# Side-chain replacements in a nanobody against an acyl carrier protein

Target, an acyl carrier protein from Nonomuraea (possibly a single domain): MRDADPADVDRHVTDIWNTVLAVGPGEADATFGELGGTALAALRMAAQIEDRLGVAIAPVTLLHDGTLGALLGRVRAEHAGRCGP

Starting binder, a 122-residue nanobody: QVQLAESGGGLVQAGGSLRLSCAASGRTSSIYRMGWFRQAPGKERDFVAGINLSDGRTYYADSVKGRFTITRDNYKNTLYLQMDSLKPEDTAVYYCKGAVDNPDIGGAIAVWGQGTLVTVSS

Structure prediction before any mutation:
């Protein structure tokens, strides 16, 4: 996969978060736990992130990170490292 | 199938209080999260309050924190929104939402009620 610009990474991760957790408009500040995220939801999200972006995120990190913003930061960092020179 | 039905909307003066109800029916054991959203005239639907049904944790939009309280009745499959210190900007159609796990799509789906109108006069 060619390097995606940050907006493409953000769009995919946001879509995965919203779809797996049935996030409604304006719920973006809610945490994974508030949104009812379970270990199964974390596995589903990690699998979909890897499928779309080639980035491996340990599912346990979703149980501790809390927010979509934190997840975006982690995926951006990992995606940049994977797609280096 | 899950169905949601809101009630309790009406006209109230600024500073007043109102309690909305959302009755859930059908396969309600499949709902893992519920919440309230609202849509003001000319605006997009926006989040108000949510509750995680597995642990009872609640969360709120900043604009309603301290004024609105989301609760549920453990025996009636009913979600409530207590709205205190109401302001004209709270005028909207209020919608109940349920999040239902759907393993077929690797995620969840939202189920919505029909909405109930709240009008706050100055």
């Amino acid at each position: 996969m060619r390097d995606a610009d940050p907006a493409d990474v953000d769009r995919h991760v946001t879509d995965i978060w919203n779809t797996v957790l049935a996030v409604g408009p304006g719920e973006a500040d809610a945490t994974f736990g508030e949104l009812g995220g379970t270990a199964l939801a974390a596995l589903r999200m990690a699998a979909q992130i890897e499928d779309r972006l080639g980035v491996a995120i340990a599912p346990v990190t979703l149980l501790h990170d809390g927010t979509l913003g934190a997840l975006l930061g982690r995926v951006r960092a990992e995606h940049a490292g994977r797609c280096g020179p | 199938q899950v169905q949601l039905a809101e009630s309790g909307g009406g006209l109230v003066q600024a500073g007043g209080s109102l309690r909305l109800s959302c009755a859930a029916s059908g396969r309600t054991s499949s709902i893992y999260r519920m919440g309230w959203f609202r849509q003001a005239p000319g605006k997009e639907r926006d989040f108000v309050a949510g509750i995680n049904l597995s642990d009872g944790r609640t969360y709120y939009a900043d604009s309603v924190k301290g004024r609105f309280t989301i609760t549920r009745d453990n025996y009636k499959n009913t979600l409530y929104l207590q709205m205190d210190s109401l302001k004209p900007e709270d005028t909207a159609v209020y919608y109940c939402k349920g999040a239902v796990d759907n393993p077929d799509i690797g995620g969840a789906i939202a189920v919505w009620g029909q909405g109930t109108l709240v009008t706050v006069s100055s």

The site centred on a target loop, including A22 and E27, between helical stretches at T19–L21 and G33–L35. Target R44 and Q48 lay in a further helical segment. Binder R33 and K97 formed salt bridges with target E27, while framework residues F37 and F47 lay against the loop. Of the binder's variable loops, CDR1 met L21 and G36, CDR2 met G33 and E34, and CDR3 reached from T19 to Q48.

All structures and binding effects described here were computed, not measured. Residues are numbered sequentially along each chain, without an antibody numbering scheme. Each trial altered the binder and was compared with the parent sequence, the best design up to that point.

## Trial 1: Y32I/N102D

Binder Y32, in CDR1, hydrogen-bonded to the backbone of target L21 and rested on G36; N102, in CDR3, had no lasting contact. The pair of replacements was predicted to be harmless but no improvement, and the parent sequence was kept. I32 only grazed target L35 and G36, and D102 remained unengaged. The tyrosine's hydrogen bond therefore seemed dispensable.

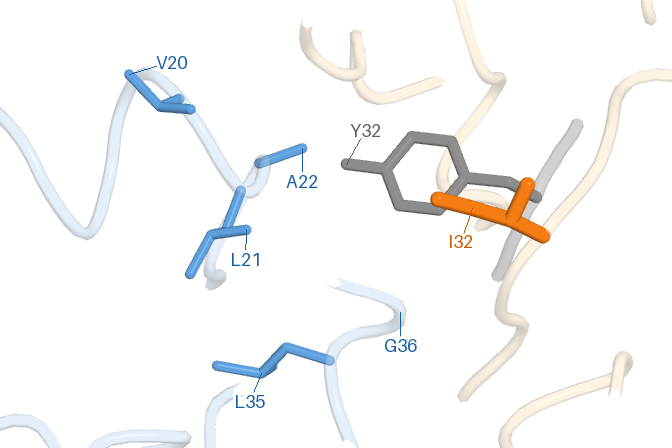
Y32I near target L21, L35 and G36, with the old side chain gray, the new one orange and target residues blue. Only one of the repeated predictions is pictured each time, with dashes for its possible hydrogen bonds; a bond that most other predictions lack is treated as absent in the text.

## Trial 2: Y59F/I109E

In CDR2, Y59 hydrogen-bonded to target E27 and packed against E27, A30 and E34. I109, in CDR3, brushed target A22. Predicted binding was weaker. F59 retained A30 and E34 but lost E27, while E109 still brushed A22. Removing the hydroxyl was a plausible cause, although the added negative charge could also have contributed.

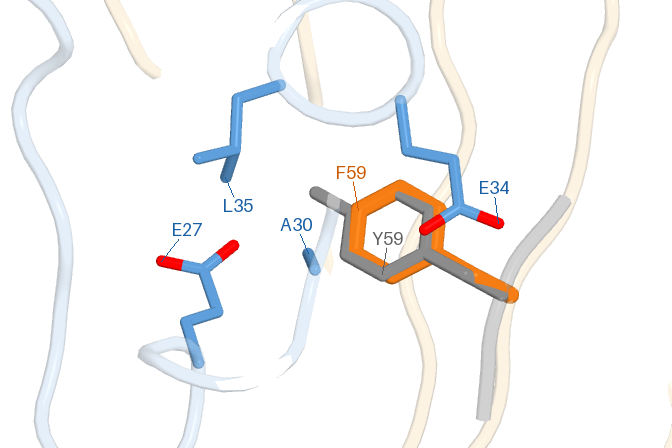
Y59F beside target E27, A30 and E34.

## Trial 3: G106D

G106, in CDR3, made a backbone hydrogen bond to target Q48. The variant was a better predicted binder and became the parent sequence. D106 preserved that bond and added packing against target R44. Its carboxylate probably suited the positively charged arginine, to which glycine had offered no side chain.

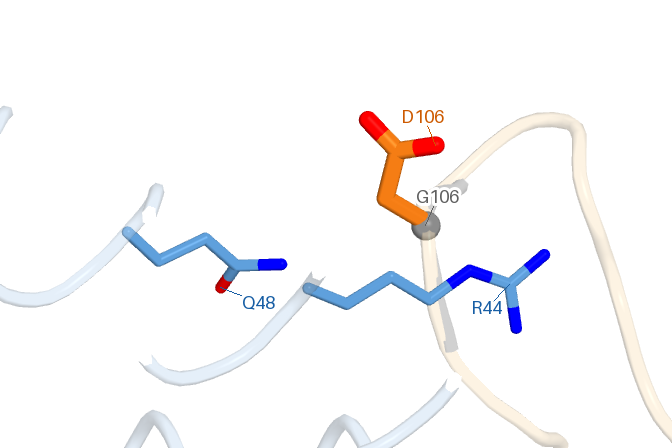
G106D with target R44 and Q48.

## Trial 4: N52F/A108P

N52, in CDR2, hydrogen-bonded to the backbone of target G33. A108, in CDR3, shared a backbone hydrogen bond with target T19 and packed on A22. Together, the replacements were predicted to be very harmful. F52 lay on target E34 and L35, P108 scarcely reached T19 and V20, and both hydrogen bonds disappeared. Neither phenylalanine's side chain nor proline's backbone nitrogen can donate such a bond, so either could have been responsible.

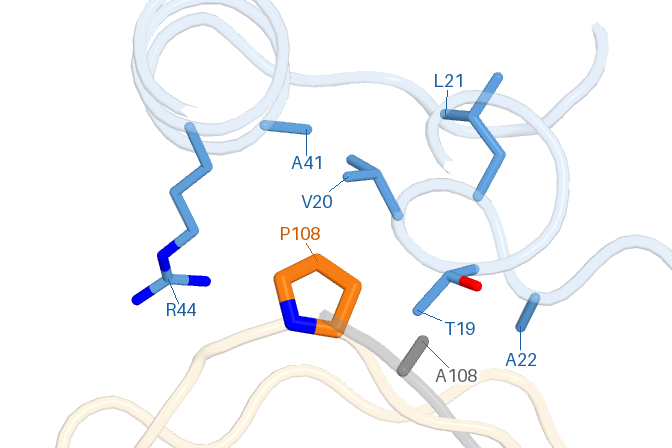
A108P near target T19, V20, L21 and A22.

## Trial 5: N52F/A99L

The parent's N52 bonded to the target G33 backbone, and its A99, in CDR3, lightly touched target A22. This variant was a much poorer predicted binder. No reliable bound arrangement emerged, so contacts could not explain the result.

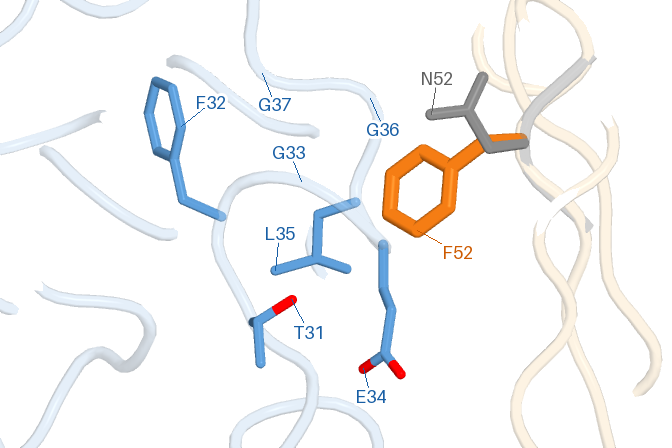
N52F, with the variant laid onto the earlier design's pose, near target G33, E34 and L35.

## Trial 6: A99L

A99, at the edge of target A22, was now replaced alone. Predicted binding weakened. L99 packed on target G36 and the binder shifted, with Y32 and R33 both losing their hydrogen bonds to target L21. R33 bonded to the backbone of target G33 and E34 instead. The larger side chain apparently could not fit without displacing its neighbours.

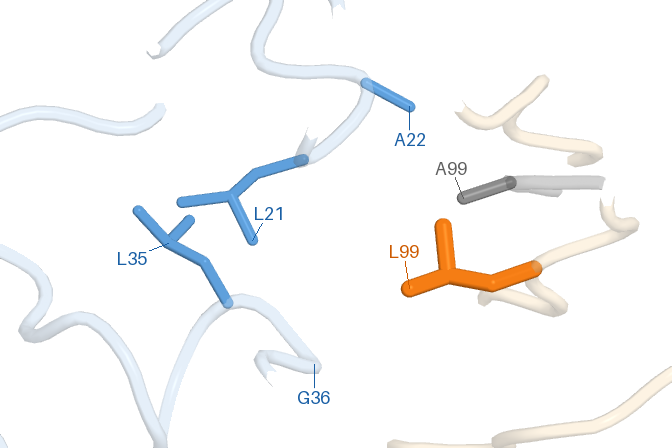
A99L among target L21, A22, L35 and G36.

## Trial 7: D106G/A108H

Binder D106 engaged target R44 and Q48, while A108 met T19 and A22. The combination was predicted to be harmful. G106 made a backbone hydrogen bond to R44, and H108 packed on target V20 and bonded to its backbone. Undoing the earlier aspartate gain could account for the decline, leaving histidine's own effect uncertain.

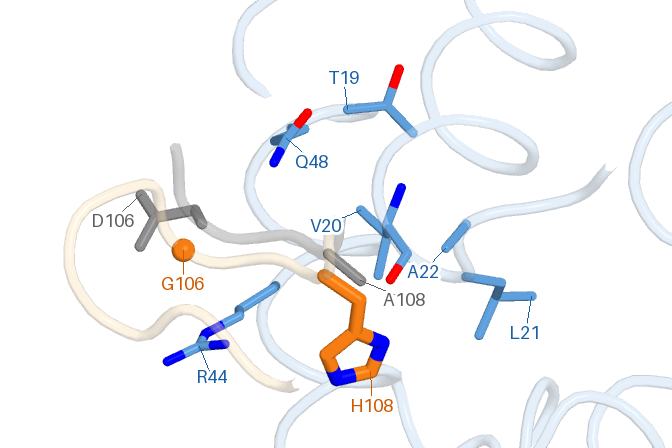
D106G/A108H with target T19, V20, R44 and Q48.

## Trial 8: Y59R/D101E

Y59 bonded to target E27 and covered A30 and E34; D101, in CDR3, formed a salt bridge with target R44. The result was a poorer predicted binder. R59 gained a salt bridge to E34 but abandoned E27. E101 lost the bridge to R44, and D106 no longer packed there. Although glutamate preserved the charge, its extra length may have spoiled the geometry; the two effects were not separated.

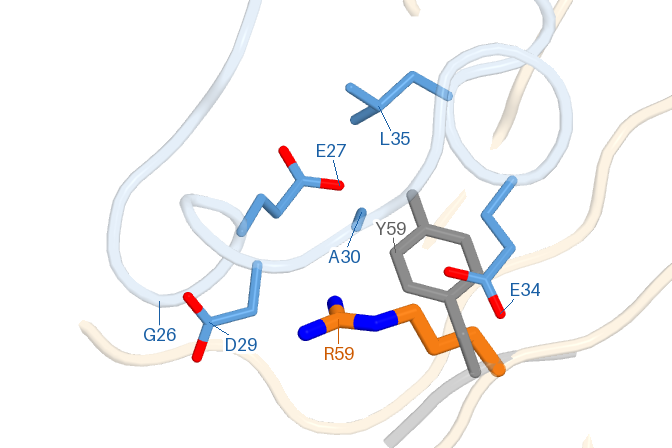
Y59R near target E27, A30 and E34.

## Trial 9: Y32D/I109P

Y32 contacted target L21 and G36, and I109 lay at the margin of A22. Predicted binding became far weaker. Neither new residue held a steady contact, D106 lost target R44 and Q48, and A108 lost its bond to T19. Proline may have distorted CDR3, and aspartate may have been ill suited to the uncharged patch around L21.

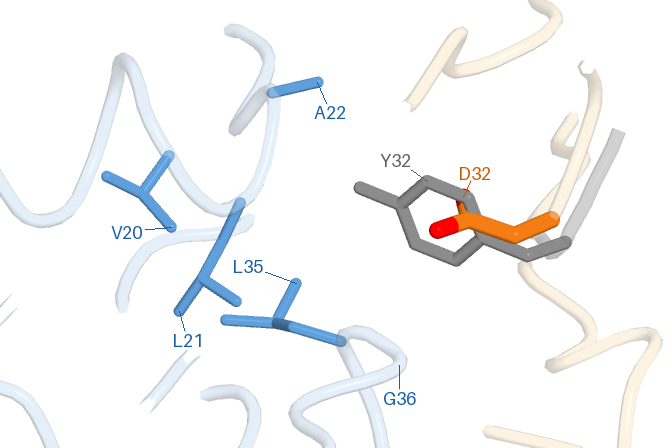
Y32D beside target L21, L35 and G36.

## Trial 10: N52H

Binder N52's contact was its hydrogen bond to the target G33 backbone. Histidine here was predicted to be very harmful. Yet H52 kept that bond and added packing on target G36, and new contacts appeared elsewhere. The contacts did not explain the loss, though a ring may have been too bulky for the position.

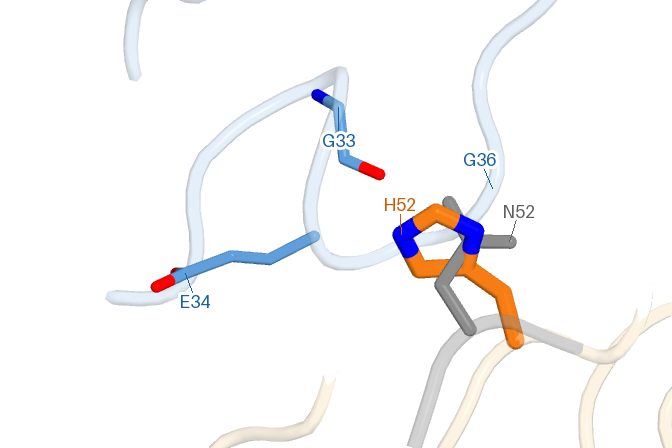
N52H with target G33, E34 and G36.

## Trial 11: N52F

The same asparagine, bonded to target G33, was replaced by phenylalanine alone. Predicted binding was much weaker. F52 packed on target E34 and L35 without the hydrogen bond, while binder R57 lost contact with G33 and Y59 with E34. As with histidine, the ring probably fitted poorly where CDR2 approached the target backbone.

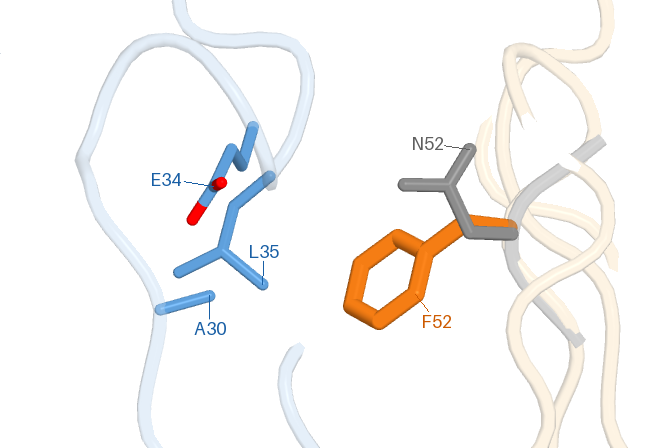
N52F, with the old binder laid onto the new pose, near target A30, E34 and L35.

## Trial 12: Y32F/I109L

Y32 bonded to the target L21 backbone and lay on G36, while I109 skimmed A22. These replacements were predicted to be helpful, and both entered the parent sequence, joining D106. F32 packed on both L21 and G36, whereas L109 remained marginal. A nonpolar ring may have suited the leucine better than a hydroxyl did, but neither replacement was tested alone.

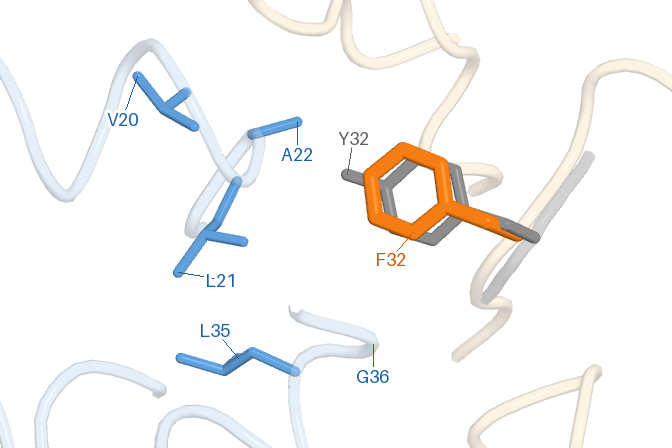
Y32F against target L21 and G36.

## Trial 13: R33Y

R33, in CDR1, hydrogen-bonded to the backbone of target L21, A22 and L35, packed on L35 and formed a salt bridge with E27. The tyrosine variant was a far poorer predicted binder. Y33 bonded to the target E34 backbone and lay along E34–G36, and the binder moved, pulling F32 off L21 and G36. Tyrosine presumably could not reproduce arginine's combination of positive charge and multiple hydrogen-bond donors.

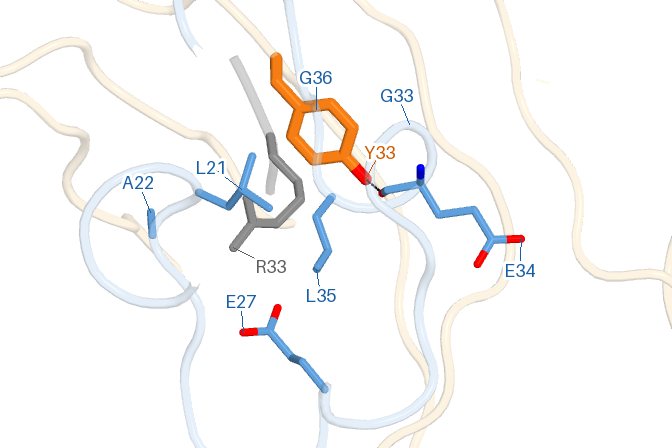
R33Y amid target L21, A22, E27, E34 and L35.

## Trial 14: A108P

A108 rested on target A22, its backbone bonded to that of T19. On its own, proline was predicted to be very harmful. P108 made no persistent contact, and D106 lost Q48 as well as its packing and salt bridge with R44. Proline's constrained backbone and missing amide hydrogen probably detached this stretch of CDR3.

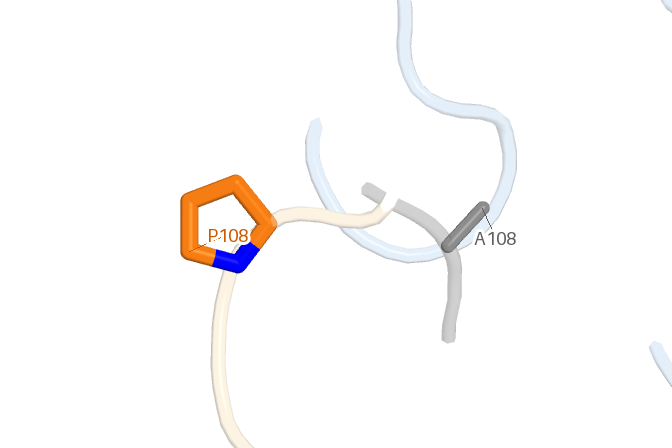
A108P, with the old binder laid onto the new pose and no target residue close enough to draw.

## Trial 15: R33Y/V100I

R33 linked target E27 with the backbone of L21, A22 and L35; V100, in CDR3, had no stable contact. Predicted binding was weaker, though less severely than with R33Y alone. Y33 again moved to target E34–G36 as the binder shifted. I100 remained unengaged, so the contacts did not explain the milder loss.

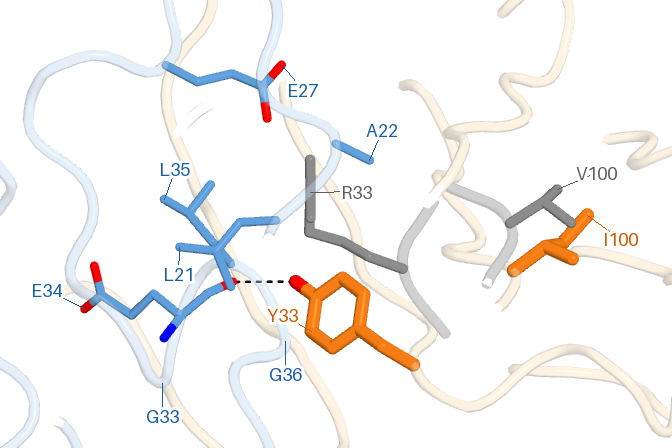
R33Y/V100I near target L21, E27, E34 and L35.

## Trial 16: N52F/A108P

This pair was applied to the newer parent sequence, in which N52 still bonded to target G33 and A108 to T19. It gave a much poorer predicted binder. F52 packed on target E34 and L35, and P108 on V20 and L21, but both hydrogen bonds were gone. The new packing evidently did not compensate for replacements that had each fared badly alone.

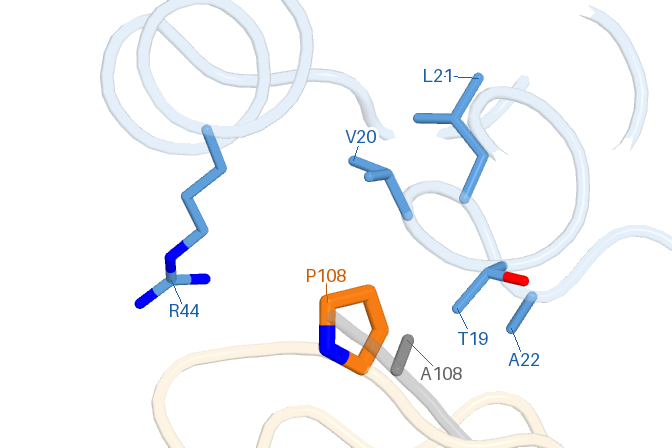
A108P beside target T19, V20 and L21.

## Trial 17: A108L

A108 paired with the target T19 backbone and set its methyl group against A22. With leucine, predicted binding fell sharply. L108 bonded to the backbone of target V20 instead and packed on L21, while binder F32 lost L21 and G36. Leucine could still donate a backbone hydrogen bond, so its bulk was the likelier problem.

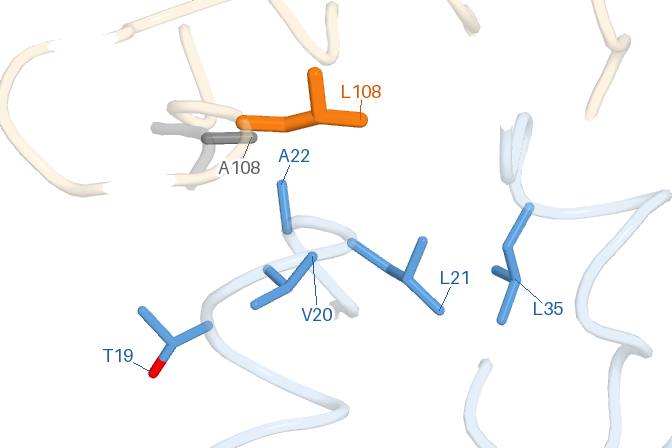
A108L with target T19, V20, L21 and A22.

## Trial 18: N52F

N52, still bonded to the target G33 backbone, was replaced singly in the newer parent sequence. The change was predicted to be very harmful. F52 lay on target G36 without the hydrogen bond, and binder F32 lost L21. A ring again appeared to fit this position poorly.

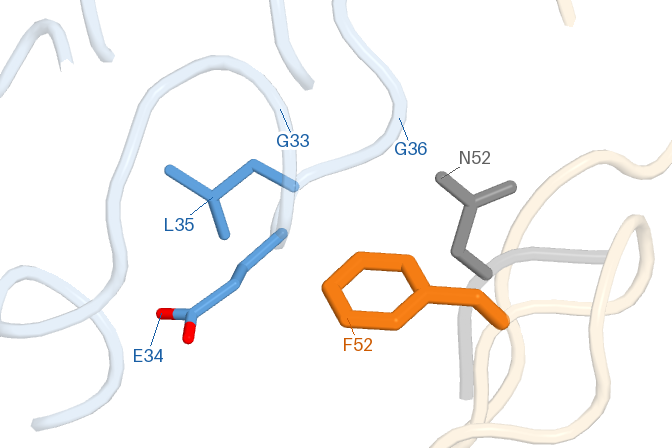
N52F near target G33, E34, L35 and G36.

## The final design

The best design came from trial 12 and carried Y32F/G106D/I109L. It was a far better predicted binder than the starting nanobody, with a confidently modelled interface.

Final sequence: QVQLAESGGGLVQAGGSLRLSCAASGRTSSIFRMGWFRQAPGKERDFVAGINLSDGRTYYADSVKGRFTITRDNYKNTLYLQMDSLKPEDTAVYYCKGAVDNPDIDGALAVWGQGTLVTVSS

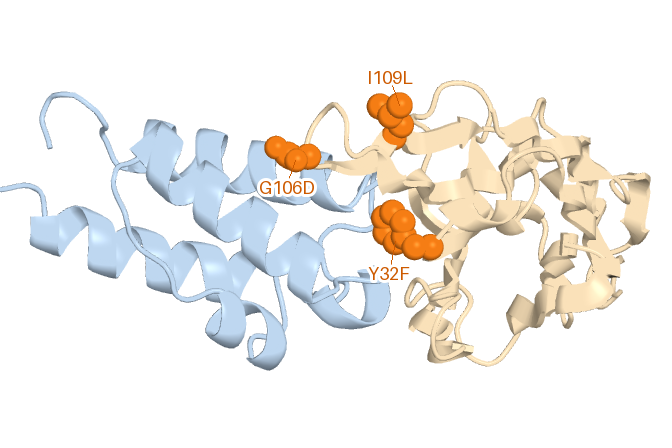
The whole final complex, with the target pale blue, the binder pale orange and side chains differing from the start as orange spheres.

## What the target asks of a binder

The predictions favored a binder that satisfied the target's exposed backbone and the charges of E27 and R44. Binder R33 and K97 supplied positive charge and hydrogen-bond donors around target A22 and E27, supported by the Y59 hydroxyl and the aromatic framework residues F37 and F47. At target R44, the preferred arrangement had aspartates at binder positions 101 and 106, both forming salt bridges in the final model. Phenylalanine at binder position 32, accompanied by L109, suited target L21 and G36.

Close to the target backbone, the predictions favored compact binder residues: asparagine at 52 and alanine at 99 and 108. They disfavored rings at 52, leucine at 99 or 108, proline at 108 (and possibly 109), and tyrosine in place of R33. Added packing generally failed to pay when it displaced existing hydrogen bonds.